User: The target is a DUF6514 family protein from Cellulosilyticum: MTIEKVLVGKNDLPLGTVNYYMIKKLGYYGEDFYGVEVAESSSDQMTSHIEYFSENAAEANELVTALYKNSVSGVHLQEVIDELIH

The starting binder is an antibody Fv: VH: QVQLVQSGAEVKKPGSSVKVSCKASGGPILYKTLSWVRQAPGQGLEWMGWITPLLDKTNYAQKFQGRVIITADESSNTAYMELNSLKSEDTAVYYCAKPNYRFPYSRSSSSGEYKYIWGQGTMVTVSS VL: DIVLTQTPLSLPVSLGDQASISCRSSQSLVDSNGNNNLHWYLQKPGQSPKLLIYKASNRYSGVPDRFSGSGSGTDFTLKISRVEAEDLGVYFCSQDLRSYIMTFGAGTKLELK

The predicted pose of the binder on its target:
Amino acid sequence: MTIEKVLVGKNDLPLGTVNYYMIKKLGYYGEDFYGVEVAESSSDQMTSHIEYFSENAAEANELVTALYKNSVSGVHLQEVIDELIH
Amino acid sequence: QVQLVQSGAEVKKPGSSVKVSCKASGGPILYKTLSWVRQAPGQGLEWMGWITPLLDKTNYAQKFQGRVIITADESSNTAYMELNSLKSEDTAVYYCAKPNYRFPYSRSSSSGEYKYIWGQGTMVTVSS
Amino acid sequence: DIVLTQTPLSLPVSLGDQASISCRSSQSLVDSNGNNNLHWYLQKPGQSPKLLIYKASNRYSGVPDRFSGSGSGTDFTLKISRVEAEDLGVYFCSQDLRSYIMTFGAGTKLELK
Repeated sequence: MTIEKVLVGKNDLPLGTVNYYMIKKLGYYGEDFYGVEVAESSSDQMTSHIEYFSENAAEANELVTALYKNSVSGVHLQEVIDELIH
Repeated sequence: QVQLVQSGAEVKKPGSSVKVSCKASGGPILYKTLSWVRQAPGQGLEWMGWITPLLDKTNYAQKFQGRVIITADESSNTAYMELNSLKSEDTAVYYCAKPNYRFPYSRSSSSGEYKYIWGQGTMVTVSS
Repeated sequence: DIVLTQTPLSLPVSLGDQASISCRSSQSLVDSNGNNNLHWYLQKPGQSPKLLIYKASNRYSGVPDRFSGSGSGTDFTLKISRVEAEDLGVYFCSQDLRSYIMTFGAGTKLELK
């Protein structure tokens, strides 16, 4: 369950808006666990792609910021995490 | 399937520089980690460094720090490795490579498949 | 740096022989999930390395069952139960325990007597 959600940035595109959020939940042992939500909205549709991937807030913020600055679509989110988070 | 195609062989003089290219297919280079590894004739493999274009990060082996520059060009989907101040001992085949997970959970699983995809190699000869 | 030491560096065999190659690491290669991040490659002349065994003991798709990997922590072994002509070449162990930083053994040349 997401307990914190902070907008990092948004991209207004001809087909709709993409919002990039840094999100947090409590892990199994009560630790902070960070992730990203890429929320894509248009006149007809809303989709969200959510992945939690780090106990390190700075690492999570760096990735979410990079996704925002490169306008990365949510459909690529899992690939990005698999390739870049160790 | 990702494929990595490298530039052709080069002959260089000591003191010069070489820049080897590695063109990726099967997806944007932006999302990849690209490594460079070399092999001198009759010798073993030596990791040089990697680039993570999305995060704008590079990591170089200590031996090459200050001589190697790894870059990526998103528009051509191509990574580059430049080695400066060449010496005869830099004569080698230079490979680009990337990690490749065949299943979403393979990184954490003991049975999940994990490999590097390798380019065909680029021979660089430094004649003294 | 994690150093991998292979022995032997040259292994002359006859076809049908059993072959055994050792790789020793200067540090444990076990990650937080309990996986051994030690891999075995075969390289033939003029080719890039081809994966045989990943995570110490797992055969990559299409690799014959005469190849087996074993070991844990710092000591690893690749075995070929019956050497065939296509098995000749140079075998490397490699590791990528931390952040895709790769190191390699010096290689073991499997060649005919």

Where do they meet?

Reply: The modelled site is mostly helical, with hydrophobic target residues L63, V80 and L84 among acidic E62, E79 and E83. The heavy chain makes most of the contacts. Numbering runs sequentially along each chain. All structures and binding effects here come from computation, not experiment.

User: Heavy T33 hydrogen-bonds to the target's E83 backbone, T52 touches target L84, L55 meets target L63 and L84, and P104 grazes target D82. What do heavy T33L, T52G, L55I and P104F do together?

Reply: Predicted binding is much weaker, and no reliable pose emerges. Losing the threonine hydroxyl or loosening the packing around target L84 could contribute, but the edits cannot be separated.

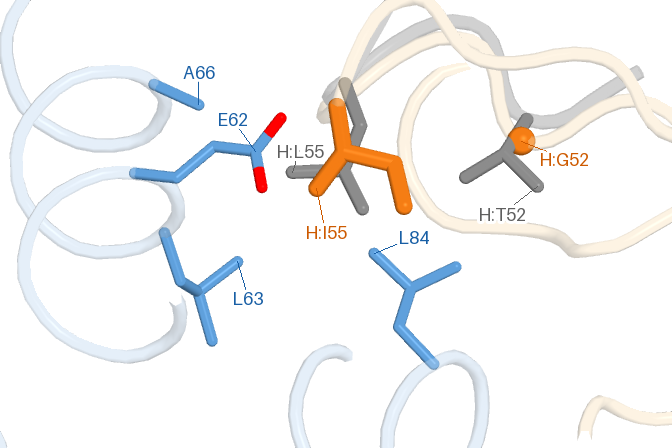
Heavy L55I and T52G beside target E62, L63, A66 and L84, with old side chains gray, new ones orange and target residues blue. Each close-up shows one of several predicted models, with close polar atoms joined by dashes; a bond that most other predictions lack is treated as absent in the text.

User: What about heavy T52V alone, at that contact with target L84?

Reply: Predicted binding is about the same. Valine still rests against L84, and it resembles threonine in shape, so the hydroxyl seems dispensable.

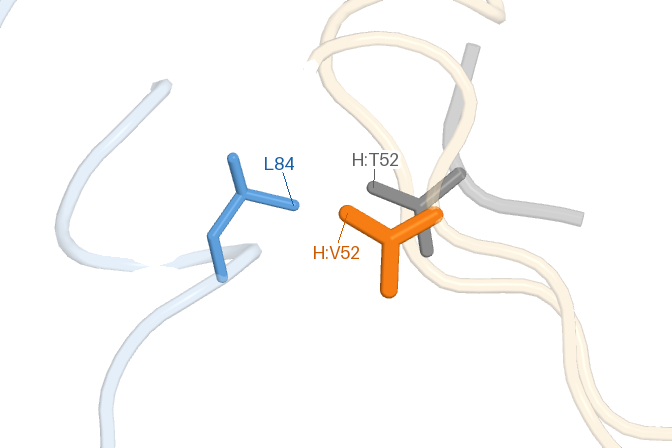
Heavy T52V beside target L84.

User: Another variant combines heavy L55E, P99M, Y101F and P104R. The leucine lies against target L63 and L84, P99 brushes target E83, and the other two brush target D82.

Reply: This gives much weaker predicted binding, with no dependable pose. Putting a charge at a hydrophobic contact is one suspect among the edits.

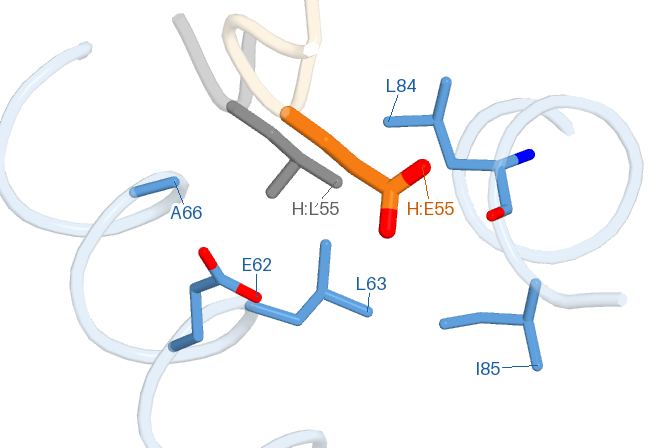
Heavy L55E, laid onto the earlier pose, near target E62, L63, L84 and I85.

User: And heavy L55E by itself, replacing the leucine against target L63 and L84?

Reply: Predicted binding is again much weaker and the pose uncertain, so this edit alone could account for the previous result. A carboxylate probably fits poorly against leucines, especially with target E62 nearby.

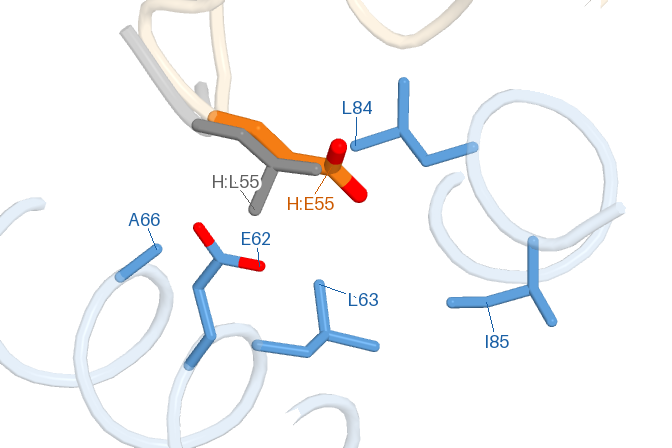
Heavy L55E, overlaid on the earlier pose, with target E62, L63, A66 and L84.

User: Heavy Y31 lies across target V72, H76, E79 and V80. How does Y31T fare?

Reply: Predicted binding weakens, and the binder cannot be placed with confidence. Threonine is probably too small to cover the patch that the ring spans.

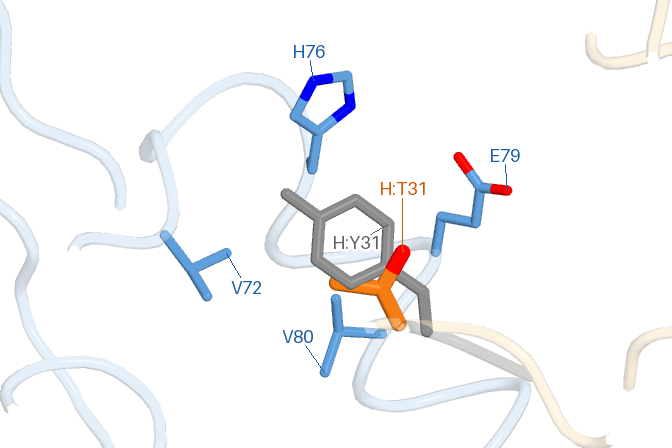
Heavy Y31T with target V72, H76, E79 and V80.

User: What of heavy L30Y, P104D and R107N with light Y100D? Heavy L30 meets target N70, and light Y100 meets target H86. Heavy P104 and R107 skim target D82, the arginine also reaching I85 and H86.

Reply: The variant has weaker predicted binding and no trustworthy pose. Adding negative charge and removing an arginine may be unfavorable near an acidic surface, though no edit is isolated.

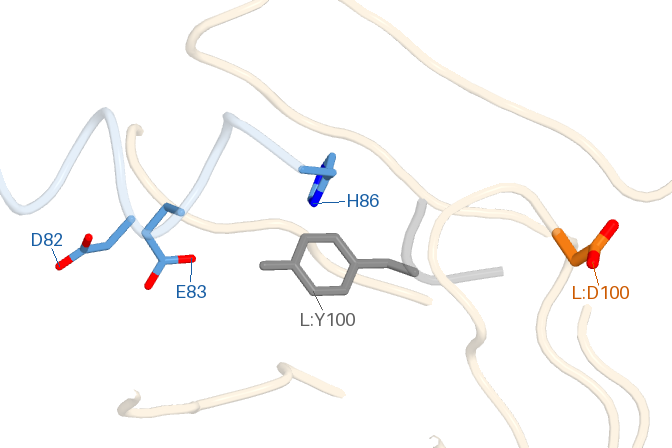
Light Y100D, laid onto the earlier pose, near target D82, E83 and H86.

User: Could heavy Y31R replace the ring on target V72, H76, E79 and V80?

Reply: Predicted binding is much weaker, without a settled pose. Arginine is long and could in principle pair with target E79. Taken with the threonine result, this suggests the patch prefers a broad aromatic face.

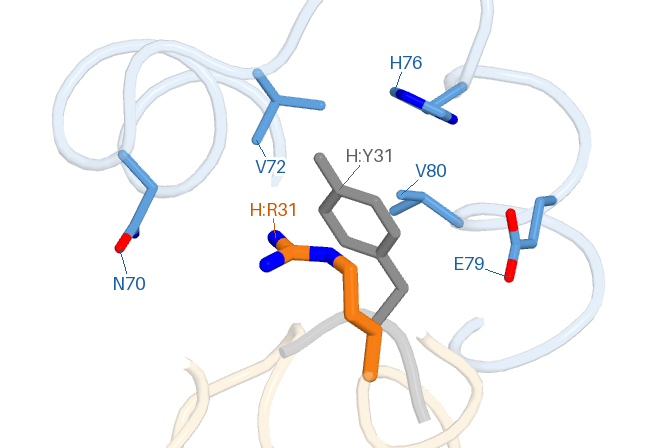
Heavy Y31R, laid onto the earlier pose, with target N70, V72, H76, E79 and V80.

User: Heavy N100, Y105 and S106 make no steady contact, and light S99 only grazes target H86. What happens with heavy N100H, Y105G and S106A plus light S99L?

Reply: Predicted binding is stronger, making this the current lead. The pose shifts: light L99 packs against target I85, and the heavy G105 backbone hydrogen-bonds to target D82. Heavy A106 brushes D82, while H100 still lacks a steady partner.

Heavy Y101 gains packing with target D82, and heavy R107 with target I81 and I85, though heavy L54 leaves target V80. Glycine may let CDR-H3 bend closer while leucine adds hydrophobic contact, but the credit belongs to the set.

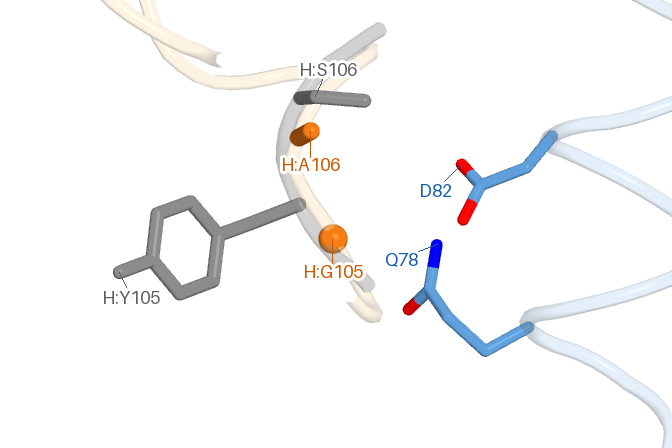
Heavy Y105G and S106A near target Q78 and D82, with the old binder laid onto the new pose.

User: In the current lead, heavy P99 rests on target H86. What does P99S do?

Reply: Predicted binding becomes much stronger, and this variant takes over as the current lead. Serine itself only grazes target E83, but the pose moves again. Heavy Y101 trades target D82 for L84, and heavy R102 packs against target H86 and hydrogen-bonds to its backbone. Heavy G105 loses its bond to target D82, and heavy L55 loses contact with target E62. Removing proline's constraint probably lets the loop settle differently.

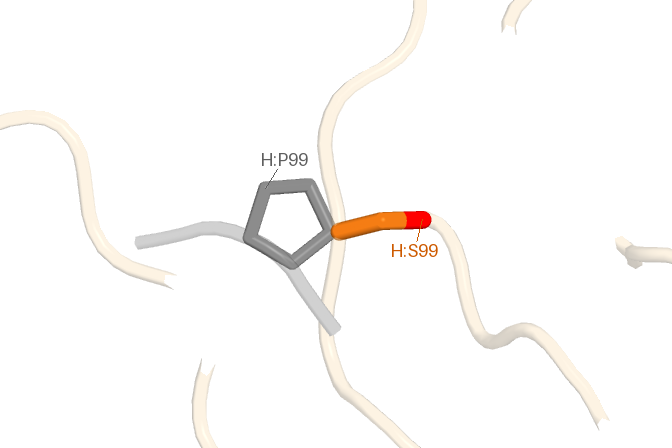
Heavy P99S, with the old binder laid onto the new pose.

User: Heavy K32 has only a glancing contact with target E83. How about K32L?

Reply: Predicted binding hardly changes, so the current lead stays. Leucine also just grazes E83, and heavy Y101 loses its packing on target L84. The lysine's charge seems to matter little in this pose.

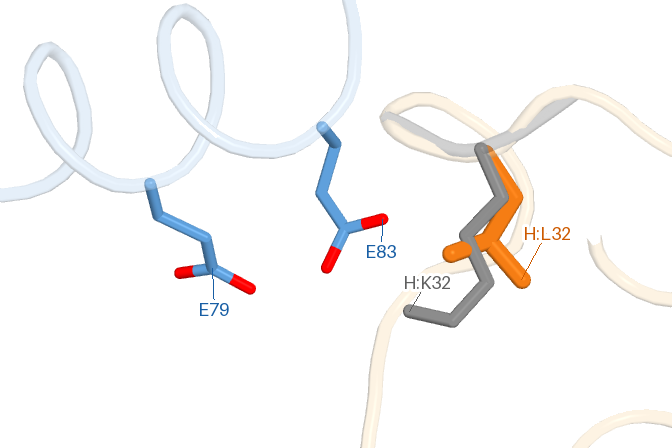
Heavy K32L near target E79 and E83.

User: And heavy K115L, where the lysine has no steady target contact?

Reply: With stronger predicted binding, it becomes the current lead. Leucine has no steady contact either, but target E83 gains packing from heavy Y31, a salt bridge from heavy K32 and a hydrogen bond to its backbone from heavy K98. Heavy R102 lets go of target H86, and heavy G105 loses a hydrogen bond to target S54. The effect looks indirect, perhaps through the shape of the CDR-H3 base.

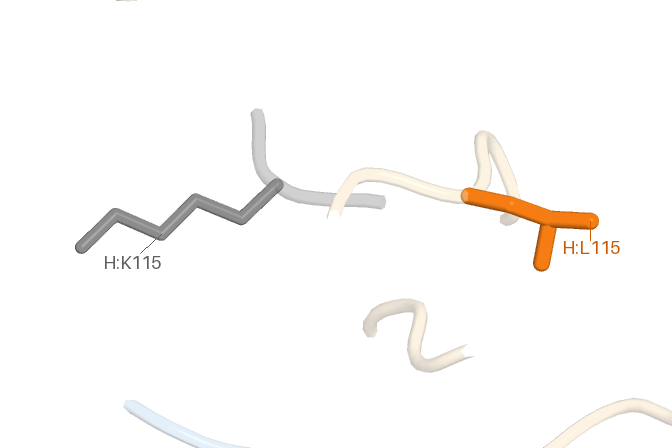
Heavy K115L, with the old binder laid onto the new pose.

User: Consider heavy G26N, K57R, F103K and G105L. G26 brushes target E83, and K57 forms a salt bridge with target E62. F103 now packs against target F53, E59 and I85, while the G105 backbone hydrogen-bonds to target E55 and E59.

Reply: Predicted binding is far weaker, and no convincing pose remains. Lysine may suit the phenylalanine's partly hydrophobic site poorly, and leucine may crowd the glycine's close approach. Neither is tested alone.

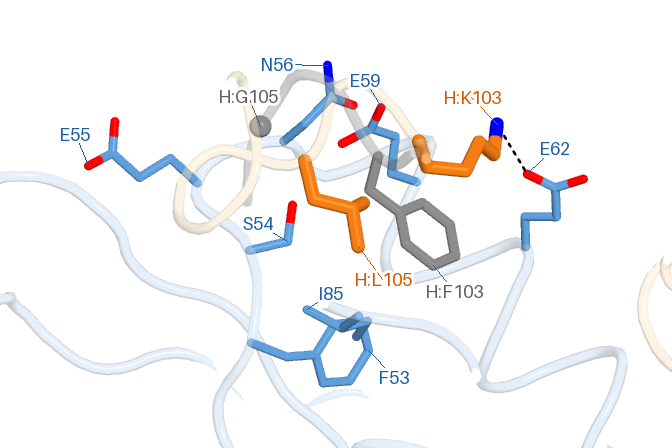
Heavy G105L and F103K among target F53, S54, E55, E59 and I85.

User: Heavy H100 now hydrogen-bonds to the target's E83 backbone and lies against L84, I85 and H86. What does H100P change?

Reply: Predicted binding stays about level, and the edit is not kept. Proline retains only the H86 contact. However, heavy F103 gains target L84, and heavy Y114 and Y116 engage target H86, which may compensate.

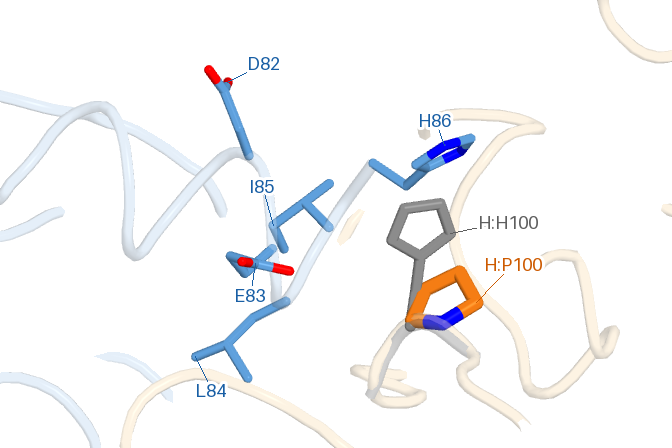
Heavy H100P beside target E83, L84, I85 and H86.

User: What about heavy G27S, where glycine skims target E79?

Reply: There is no real change in predicted binding, so the glycine stays. Serine hydrogen-bonds to target E83, but such a bond may merely replace one with water.

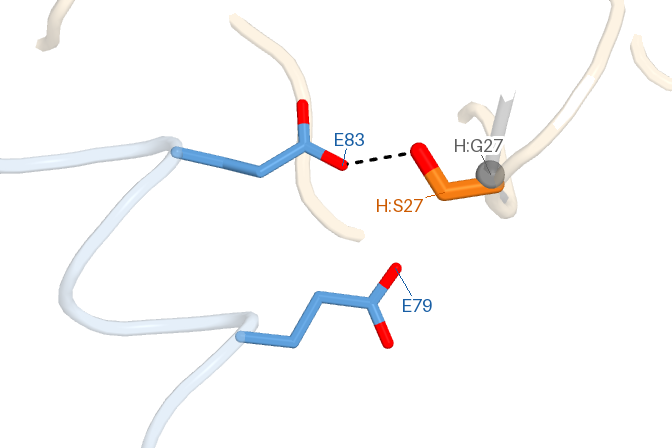
Heavy G27S near target E79 and E83.

User: And heavy S111G, where serine lightly touches target I85?

Reply: Predicted binding is essentially unchanged, as is the current lead. Glycine keeps the same faint contact, suggesting the side chain contributes little.

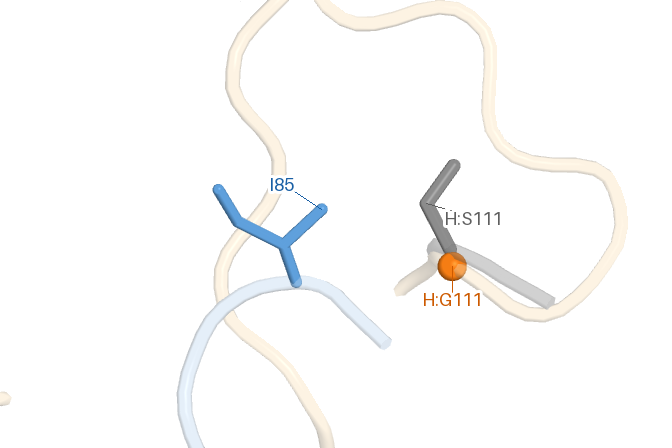
Heavy S111G beside target I85.

User: How do heavy G26P, Y31W, K32F and F103V fare? G26 grazes target E83, and K32 packs and forms a salt bridge there. Y31 covers target V72, H76, E79, V80 and E83, and F103 meets target F53, E59 and I85.

Reply: Predicted binding is much weaker. Heavy W31 keeps the tyrosine's contacts and adds a hydrogen bond to target E79. But heavy F32 packs without the salt bridge, V103 misses target F53, and P26 has no steady contact.

Heavy K98 loses its bond to the target's E83 backbone, heavy H100 leaves target L84, and the backbone bond of heavy Y101 moves from target L84 to E83. These losses plausibly outweigh the gains, though no single edit can be blamed.

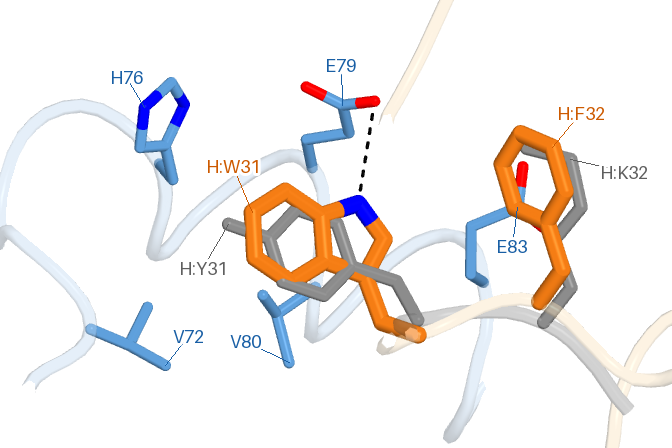
Heavy Y31W and K32F with target V72, H76, E79, V80 and E83.

User: Which design is best overall, and what does this target want?

Reply: The best carries heavy P99S, N100H, Y105G, S106A and K115L with light S99L. Its modelled interface is confident, and predicted binding is much stronger than at the start.

Its sequence is: VH: QVQLVQSGAEVKKPGSSVKVSCKASGGPILYKTLSWVRQAPGQGLEWMGWITPLLDKTNYAQKFQGRVIITADESSNTAYMELNSLKSEDTAVYYCAKSHYRFPGARSSSSGEYLYIWGQGTMVTVSS VL: DIVLTQTPLSLPVSLGDQASISCRSSQSLVDSNGNNNLHWYLQKPGQSPKLLIYKASNRYSGVPDRFSGSGSGTDFTLKISRVEAEDLGVYFCSQDLRLYIMTFGAGTKLELK

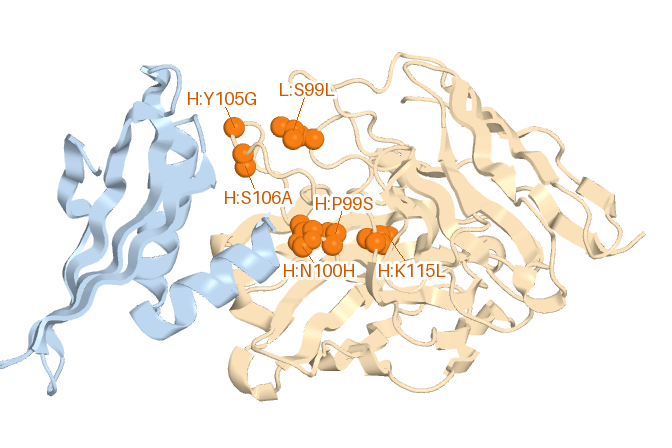
The final complex, with the target pale blue, the binder pale orange and side chains that differ from the start as orange spheres.

The predictions favor an aromatic ring at heavy 31 over target V72, H76 and V80, and leucine at heavy 55 against target L63. In CDR-H3, they favor serine over proline at heavy 99 and leucine over lysine at heavy 115, both apparently acting indirectly.

The best model also places heavy F103 on target F53 and I85, with heavy G105 bonding through its backbone to target E55 and E59. Positive side chains meet the target's acids: heavy K32 and K98 at E83, K57 at E62, and R107 at E55. The individual worth of these contacts is less certain.

Heavy 52, 27, 100 and 111 tolerate the substitutions tried, without predicted gain. The predictions argue most clearly against glutamate at heavy 55, and against threonine or arginine in place of the ring at heavy 31.